Nanobody variants against a phage gp6-like head-tail connector protein

A surface that mixes exposed hydrophobic groups with charges of both signs poses a chemical problem: a binder must cover the former without leaving the latter buried and unpaired. The site examined here, formed by helices and loops of the phage gp6-like head-tail connector protein from Lactobacillales, was such a surface.

Target sequence: MESYLKEFKERNQIFHSSDDDSIKEQLNDSFEDIRTLIGDFDPKVYRKGKELVFERTRYVRNEALEYFYPNFQQSIMDASIDISGGEGFGNTP

Starting nanobody (VHH) sequence: QLQLVESGGGLVQAGGSMRLSCAASRNIRDYYMGWHRQAPGKQRELVAKIFLTRTNYADSVKGRFTISRDNTKNTVYLQMNSLKVEDTAVYYCAAVSVLSLDEYWGQGTQVTVSS

Here is the predicted structure of the unmutated complex.
């Protein structure tokens, strides 16, 4: 089972370990922020939530966080609706 | 590093009840927490798990065991009711970090159910 740190680095072609602590902190900060916006979810089973965490983190790393929210406004709304409907923890068939 | 310490095990008669506790050395909110057990000569098996508001149980313990947590005490519990001899095992507390997937295990506590 691979960590989300490793998955994030692979997606973003980060092949060194020098930023690992900073990326972990950024992923954690993103997870907390996304949860305040859409509600609690298990990123292992609700992939849209995981993707929002990864995208926010990518924007942070590109010094563009201010653009994340308007660019993902519809995705955030859709995810909030999904979680209100019970999809955050994998109960829905 | 997260440290987990189990307590509450011991000897109990079949049909009886017992509550196990797992004390964590830090906040457990963003960990998948669970109880596993290993009987002599058998593989370790998942008994119950909890993450945020969600719980899951092995079929063999559904309706008899309840996992719960108290985040203010950084503690996870396993309430075991209607105990059977086949519940005899060493019970381990486990935690998996949601983001890093690092795994942490306690030392285990023996539960022995006598007929």
């Amino acid at each position: 089972m691979e960590s989300y740190l490793k998955e994030f680095k692979e997606r973003n072609q980060i092949f060194h370990s020098s930023d690992d602590d900073s990326i972990k902190e950024q992923l954690n900060d993103s997870f907390e922020d996304i949860r305040t916006l859409i509600g609690d979810f298990d990123p292992k089973v609700y992939r849209k939530g995981k993707e929002l965490v990864f995208e926010r983190t990518r924007y942070v790393r590109n010094e563009a966080l201010e653009y994340f929210y308007p660019n993902f406004q519809q995705s955030i709304m859709d995810a909030s609706i999904d979680i209100s409907g019970g999809e955050g923890f994998g109960n829905t068939p | 590093q997260l440290q987990l310490v189990e307590s509450g095990g011991g000897l109990v008669q079949a049909g009886g009840s017992m509550r196990l506790s797992c004390a964590a050395s830090r906040n457990i909110r963003d960990y998948y927490m669970g109880w596993h057990r290993q009987a002599p000569g058998k593989q370790r098996e998942l008994v119950a798990k909890i993450f945020l508001t969600r719980t899951n149980y092995a079929d063999s313990v559904k309706g008899r065991f309840t996992i719960s947590r108290d985040n203010t005490k950084n503690t996870v519990y396993l309430q075991m009711n209607s105990l059977k001899v086949e519940d005899t095992a060493v019970y381990y507390c486990a935690a998996v970090s949601v983001l890093s997937l690092d795994e942490y295990w306690g030392q285990g506590t023996q539960v022995t159910v006598s007929s």

All structures and effects on binding were computed with a model, not measured. Each trial was made on the template, the best design up to that point, and compared with it. Replacements were carried forward only when a variant became the new template. Replaced residues always belong to the nanobody, whose binding loops are CDR1, CDR2 and CDR3, and the residues they contact belong to the target.

Trial 1 made the CDR1 replacement R29G in the starting design, which had no reliable pose from which to read contacts. Predicted affinity rose sharply, and the variant became the template. The complex now had a defined pose, with the G29 backbone hydrogen-bonded to target R35. Glycine may have relieved crowding near R35 or allowed a loop shape that other residues adopt less easily.

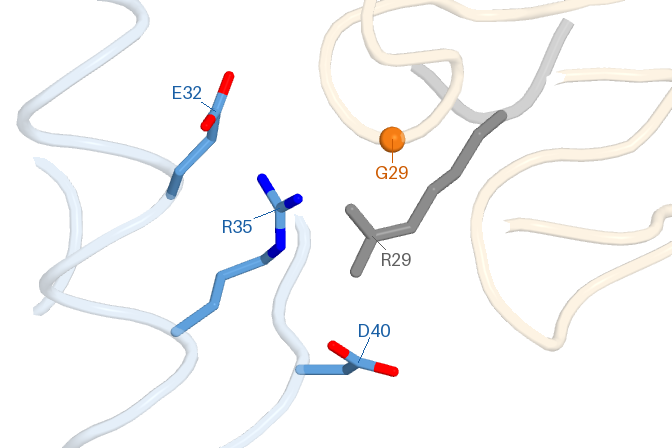
R29G near target E32, R35 and D40, with the old side chain in gray, the new residue in orange and target residues in blue. In every panel, a dashed line is a polar contact in that particular model; the text goes by what most predictions agree on, which may be fewer bonds.

Trial 2 combined T53S in CDR2 with S97N and L101V in CDR3. T53 had grazed target D40 and F89, S97 had just reached N28, and L101 had rested on S3. The variant ranked better and became the template. N97 hydrogen-bonded to target N28, V101 contacted M1 and S3, and S53 still grazed F89. Other contacts shifted, and the G29 bond to target R35 disappeared. The longer reach of asparagine plausibly contributed, although no replacement was isolated.

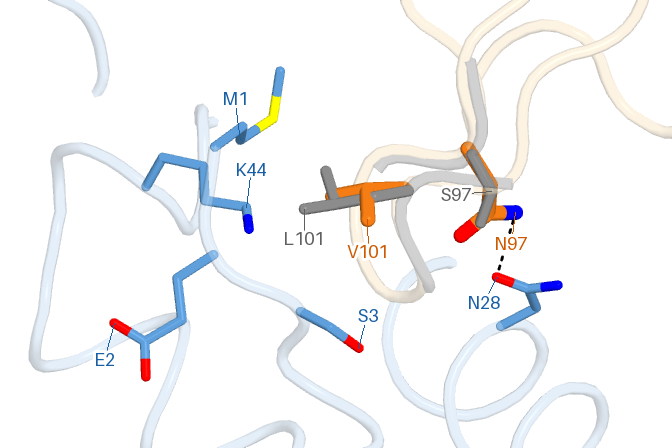
L101V and S97N with target M1, S3, N28 and K44.

Trial 3 introduced Y32W, K49W and R54L. In CDR1, Y32 had lain against target M1 and D42 and hydrogen-bonded to D42. In CDR2, K49 had lacked a lasting partner, while R54 had contacted F89 and bonded to N91. Predicted affinity fell steeply, and no reliable pose remained. Loss of the tyrosine and arginine hydrogen bonds, or the bulk of two tryptophans, could have been responsible.

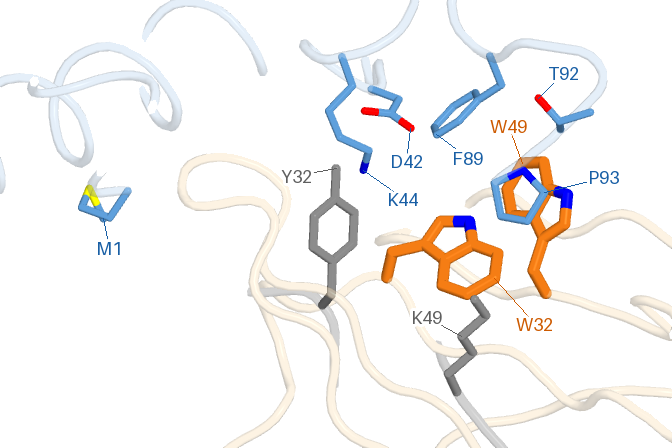
Y32W and K49W with target M1, D42, K44 and F89.

Trial 4 tested R26K, S100Q and V101L. R26 in CDR1 had formed a salt bridge with target E25. In CDR3, S100 had touched K24 and made a backbone hydrogen bond to S3, while V101 had contacted M1 and S3. The set was expected to hurt considerably. The model could not place this nanobody with confidence, perhaps because the larger CDR3 side chains crowded the target's N-terminus.

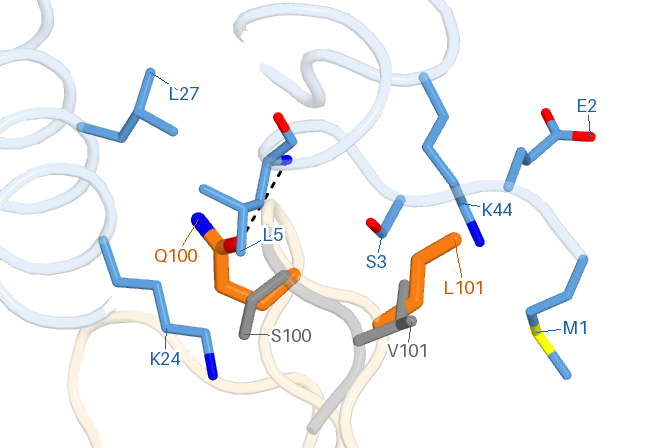
V101L and S100Q beside target M1, S3 and K24.

Trial 5 paired G29Y with Y32F in CDR1. G29 had lightly touched target F31 and R35, and Y32 had bonded to D42. The pair was predicted to destabilize the complex severely, and the pose became uncertain. Phenylalanine lacks the hydroxyl that can bond to a carboxylate, and tyrosine adds a ring where glycine had no side chain, so either change might have sufficed.

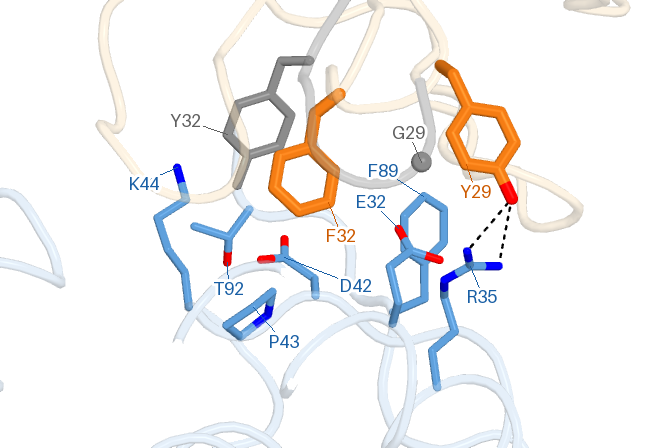
Y32F and G29Y with target E32, R35 and D42.

In trial 6, Y32I alone replaced the tyrosine that had contacted target M1 and D42. Predicted affinity was far lower, with no dependable pose. A branched aliphatic side chain apparently could not stand in for the flat ring and its hydroxyl beside D42.

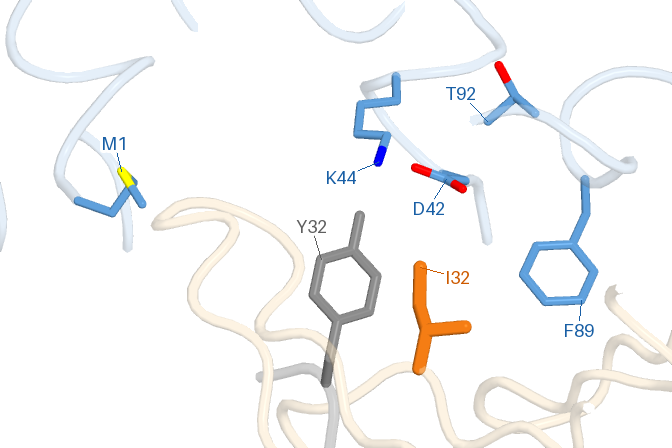
Y32I near target M1, D42 and K44.

Trial 7 made the replacements F51N and S100D. The F51 ring in CDR2 had nestled among target F31, D42 and F89, and S100 had contacted S3 and K24. The variant ranked far worse and could not be positioned reliably. Removing a ring from that largely aromatic patch was a likely cost, though the new aspartate may also have mattered.

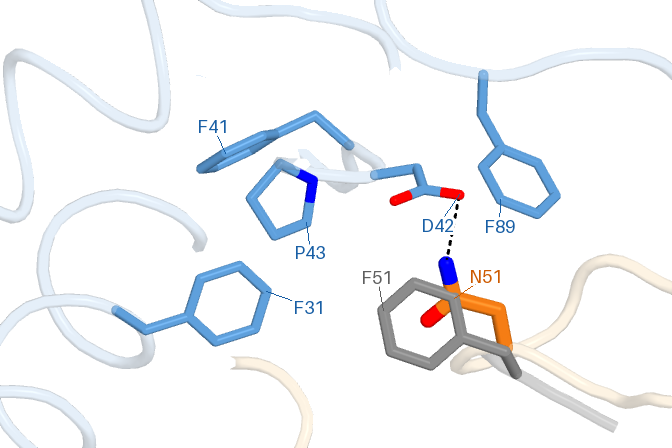
F51N among target F31, D42, P43 and F89.

Trial 8 examined G29S, at the glycine that had skimmed target F31 and R35. Predicted affinity dropped markedly. S29 made only glancing contacts, while the nanobody lost the packing of D30 on target E32, that of Y32 on M1, and the N97 bond to N28. That so small a side chain had such distant effects suggested a need for glycine's backbone freedom or very close approach.

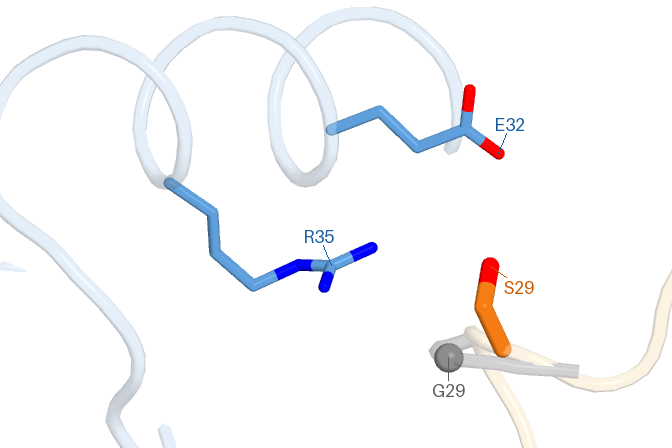
G29S beside target E32 and R35.

Trial 9 introduced D30Q in CDR1. D30 had formed a salt bridge with target R35 and lain against N28 and the similarly charged E32. This variant ranked worse. Q30 hydrogen-bonded to N28 and E32 and reached F31, but no longer engaged R35. The added bonds seemingly did not repay the loss of that partner or the cost of ordering a longer side chain.

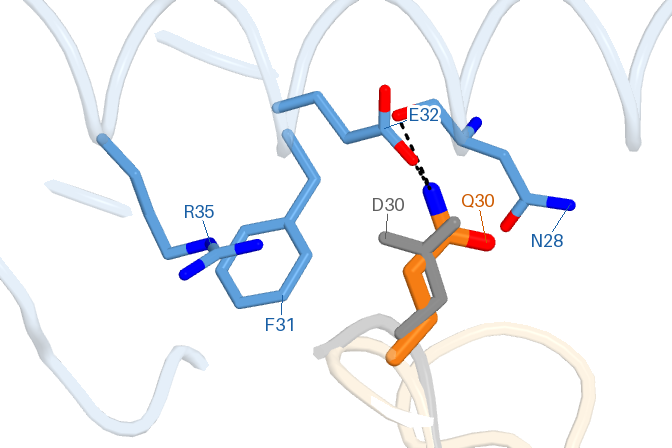
D30Q with target N28, F31, E32 and R35.

Trial 10 placed G29K at the edge of target F31 and R35, where glycine had made faint contact. The replacement was expected to hurt greatly, and it left the pose unresolved. Repulsion from R35 was possible, but the result with neutral serine pointed to a broader intolerance of side chains here.

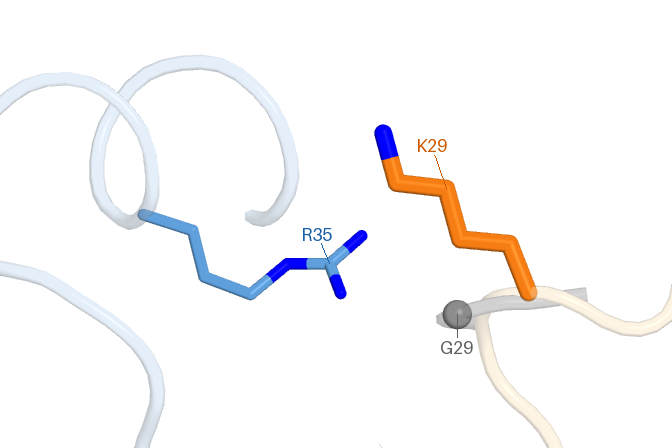
G29K next to target R35.

Trial 11 combined N27R, F51K and N97T. N27 in CDR1 had rested on target E32, F51 had contacted F31, D42 and F89, and N97 had bonded to N28. Predicted affinity was much lower, and no trustworthy pose emerged. Lysine probably suited the aromatic patch poorly and threonine may have fallen short of N28, but the effects could not be separated.

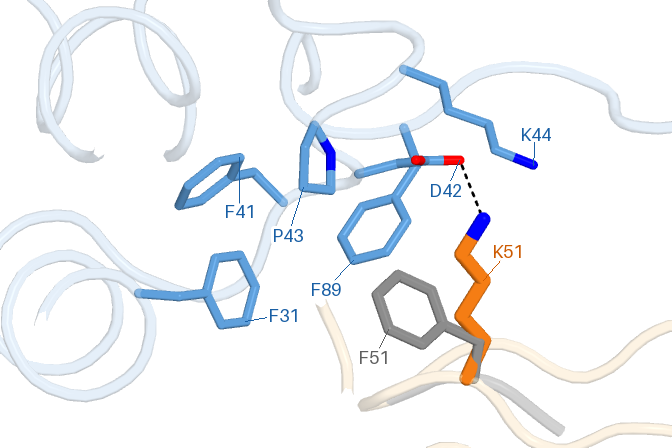
F51K among target F31, D42, P43 and F89.

Trial 12 altered CDR3 with L99Q and S100L. L99 had paired its backbone with that of target Y4 and packed against Y4, L27, F31 and P43, while S100 had contacted S3 and K24. The variant ranked far worse, without a well-defined pose. One plausible cause was the cost of burying a polar amide among nonpolar side chains.

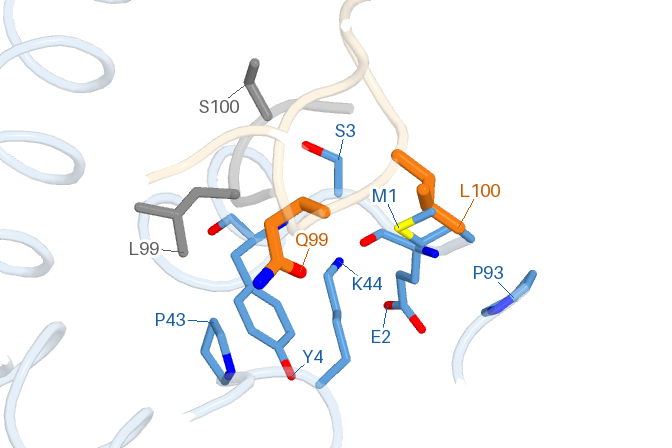
L99Q and S100L laid onto the earlier design's pose, with target S3, Y4, P43 and K44.

Trial 13 comprised R54S, N97Y and V98Q. R54 had contacted target F89 and N91, N97 had bonded to N28, and V98 had lain on P43 with a backbone hydrogen bond to K44. Together they were predicted to destabilize the complex strongly. No reliable pose was available to explain this, though each replacement changed the size or polarity of a contacting residue.

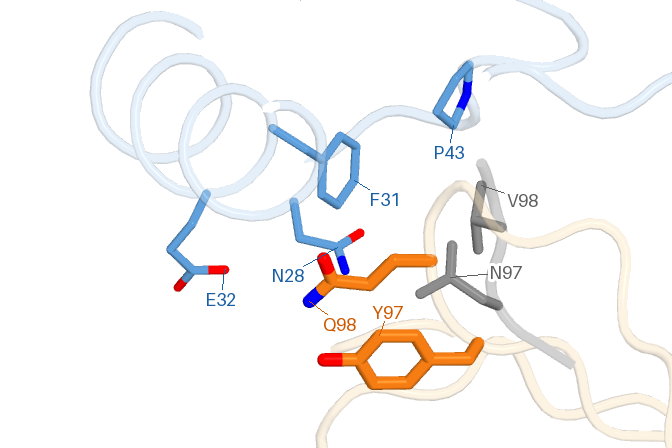
V98Q and N97Y with target N28, F31, E32 and P43.

Trial 14 paired D30N with V101D. D30 had sat among target N28, E32 and R35, and V101 had contacted M1 and S3. Predicted affinity was higher, and the variant became the template. N30 hydrogen-bonded to R35 and to the side chain and backbone of N28, and lay against F31. D101 formed a salt bridge with target K44, while nanobody L99 gained backbone pairing with target L5. Removing a negative charge near E32 and adding one near K44 both offered explanations, and the trial did not distinguish them.

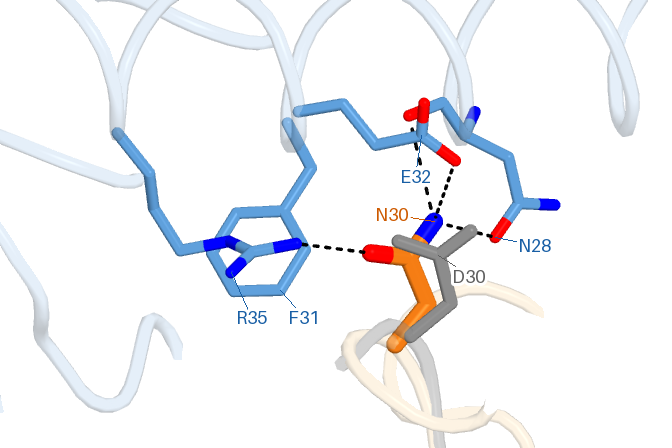
D30N with target N28, F31, E32 and R35.

Trial 15 applied N30R and Y32V, replacing the residues bonded to target N28 and R35 and to D42, respectively. Predicted affinity fell by a wide margin. R30 formed a salt bridge with target E25 but gave up the asparagine's hydrogen bonds, and V32 found no steady partner. The new ion pair apparently could not offset these losses.

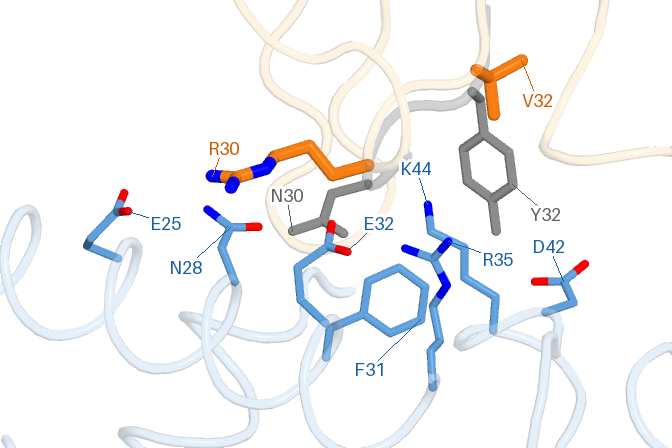
N30R and Y32V with target E25, N28, R35 and D42.

Trial 16 tested N30L, F51L and L99T. N30 had bonded to target N28 and R35, F51 had covered F31, D42, P43 and F89, and L99 had packed against L27, N28 and F31. The combination ranked far worse. L30 made no hydrogen bonds, L51 retained only D42, and T99 lost F31 despite keeping its backbone pairing and bonding to N28. All three positions withdrew from target F31, which may explain part of the decline.

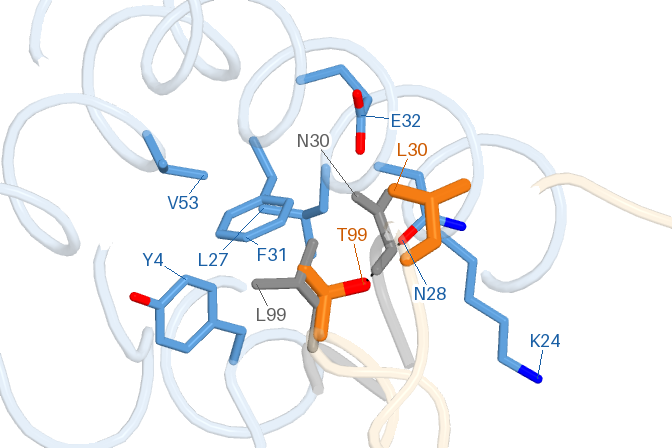
L99T and N30L with target Y4, L27, N28, F31 and E32.

In trial 17, L99G removed the side chain that had contacted target L27, N28 and F31. This was predicted to destabilize the complex greatly, and the model no longer settled on a pose. Because glycine can still form backbone hydrogen bonds, the result implied that the leucine side chain anchored CDR3, through packing or by limiting its flexibility.

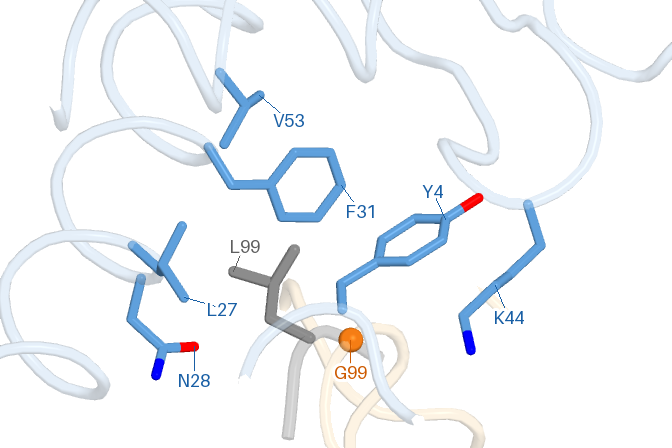
L99G laid onto the earlier design's pose, with target Y4, L27, N28 and F31.

Trial 18 introduced N30H, F51Y and R54Y. N30 had bonded to target N28 and R35, F51 had occupied the patch around F31 and P43, and R54 had leaned on F89. Predicted affinity was far lower and the pose indeterminate. The new rings and the hydroxyl at position 51 may have fitted poorly, but their individual effects were unknown.

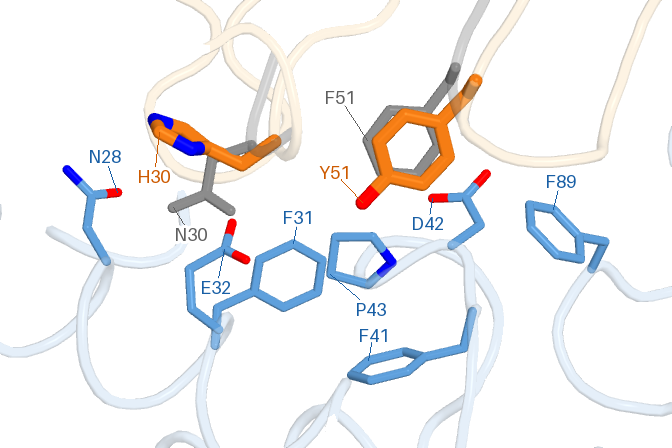
F51Y and N30H with target N28, F31, D42, P43 and F89.

Trial 19 combined N30F and Y32D, at the positions that had bonded to target N28, R35 and D42. The pair was expected to hurt substantially. F30 lay against N28, F31 and E32 without hydrogen bonding, and D32 held no lasting contact. Nonpolar contact probably compensated poorly for the lost bonds, and the aspartate may have been repelled by target D42.

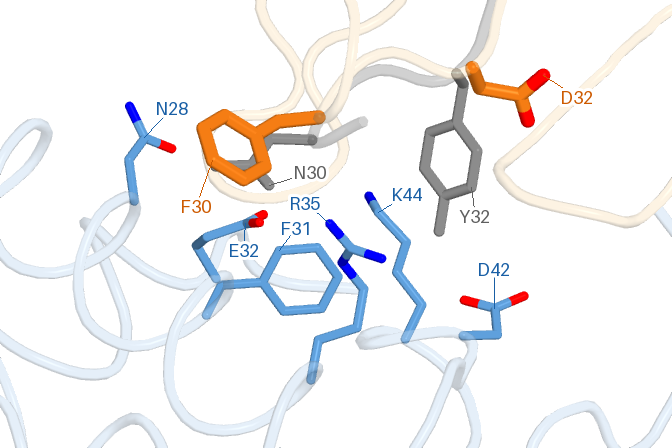
N30F and Y32D with target N28, F31, E32, R35 and D42.

The best design overall was the template from trial 14, which differed from the start by R29G, D30N, T53S, S97N and L101D. It ranked far better than the start and had a confidently predicted interface.

Final sequence: QLQLVESGGGLVQAGGSMRLSCAASRNIGNYYMGWHRQAPGKQRELVAKIFLSRTNYADSVKGRFTISRDNTKNTVYLQMNSLKVEDTAVYYCAAVNVLSDDEYWGQGTQVTVSS

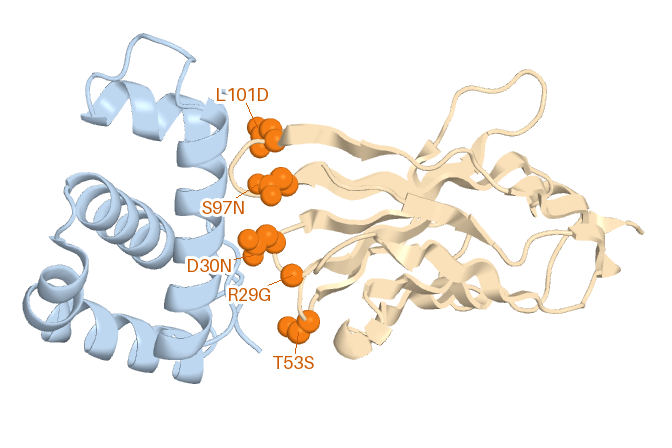
The final complex, with the target in pale blue, the nanobody in pale orange and side chains that differ from the start as orange spheres.

Overall, the predictions favored a hydrophobic center on target F31, surrounded by closely matched polar groups. The center came from nanobody F51, spanning target F31, P43 and F89, together with V98 and L99, the leucine also pairing its backbone with target Y4 and L5. Nanobody L52 and R54 added cover on target F89. Around this center, the preferred residues were a tyrosine at 32 for target D42, short amides at 30 and 97 for N28, with the former also reaching R35, and aspartates at 101 and 102 for K44 and K24.

Single replacements gave the firmest support to G29, Y32 and L99, whereas the other preferences rested largely on grouped replacements or modelled contacts. The predictions disfavored every side chain tried at nanobody position 29, every substitute tried for Y32, F51 or L99, and residues at position 30 that lost touch with target R35, even when they formed new hydrogen bonds or a salt bridge elsewhere.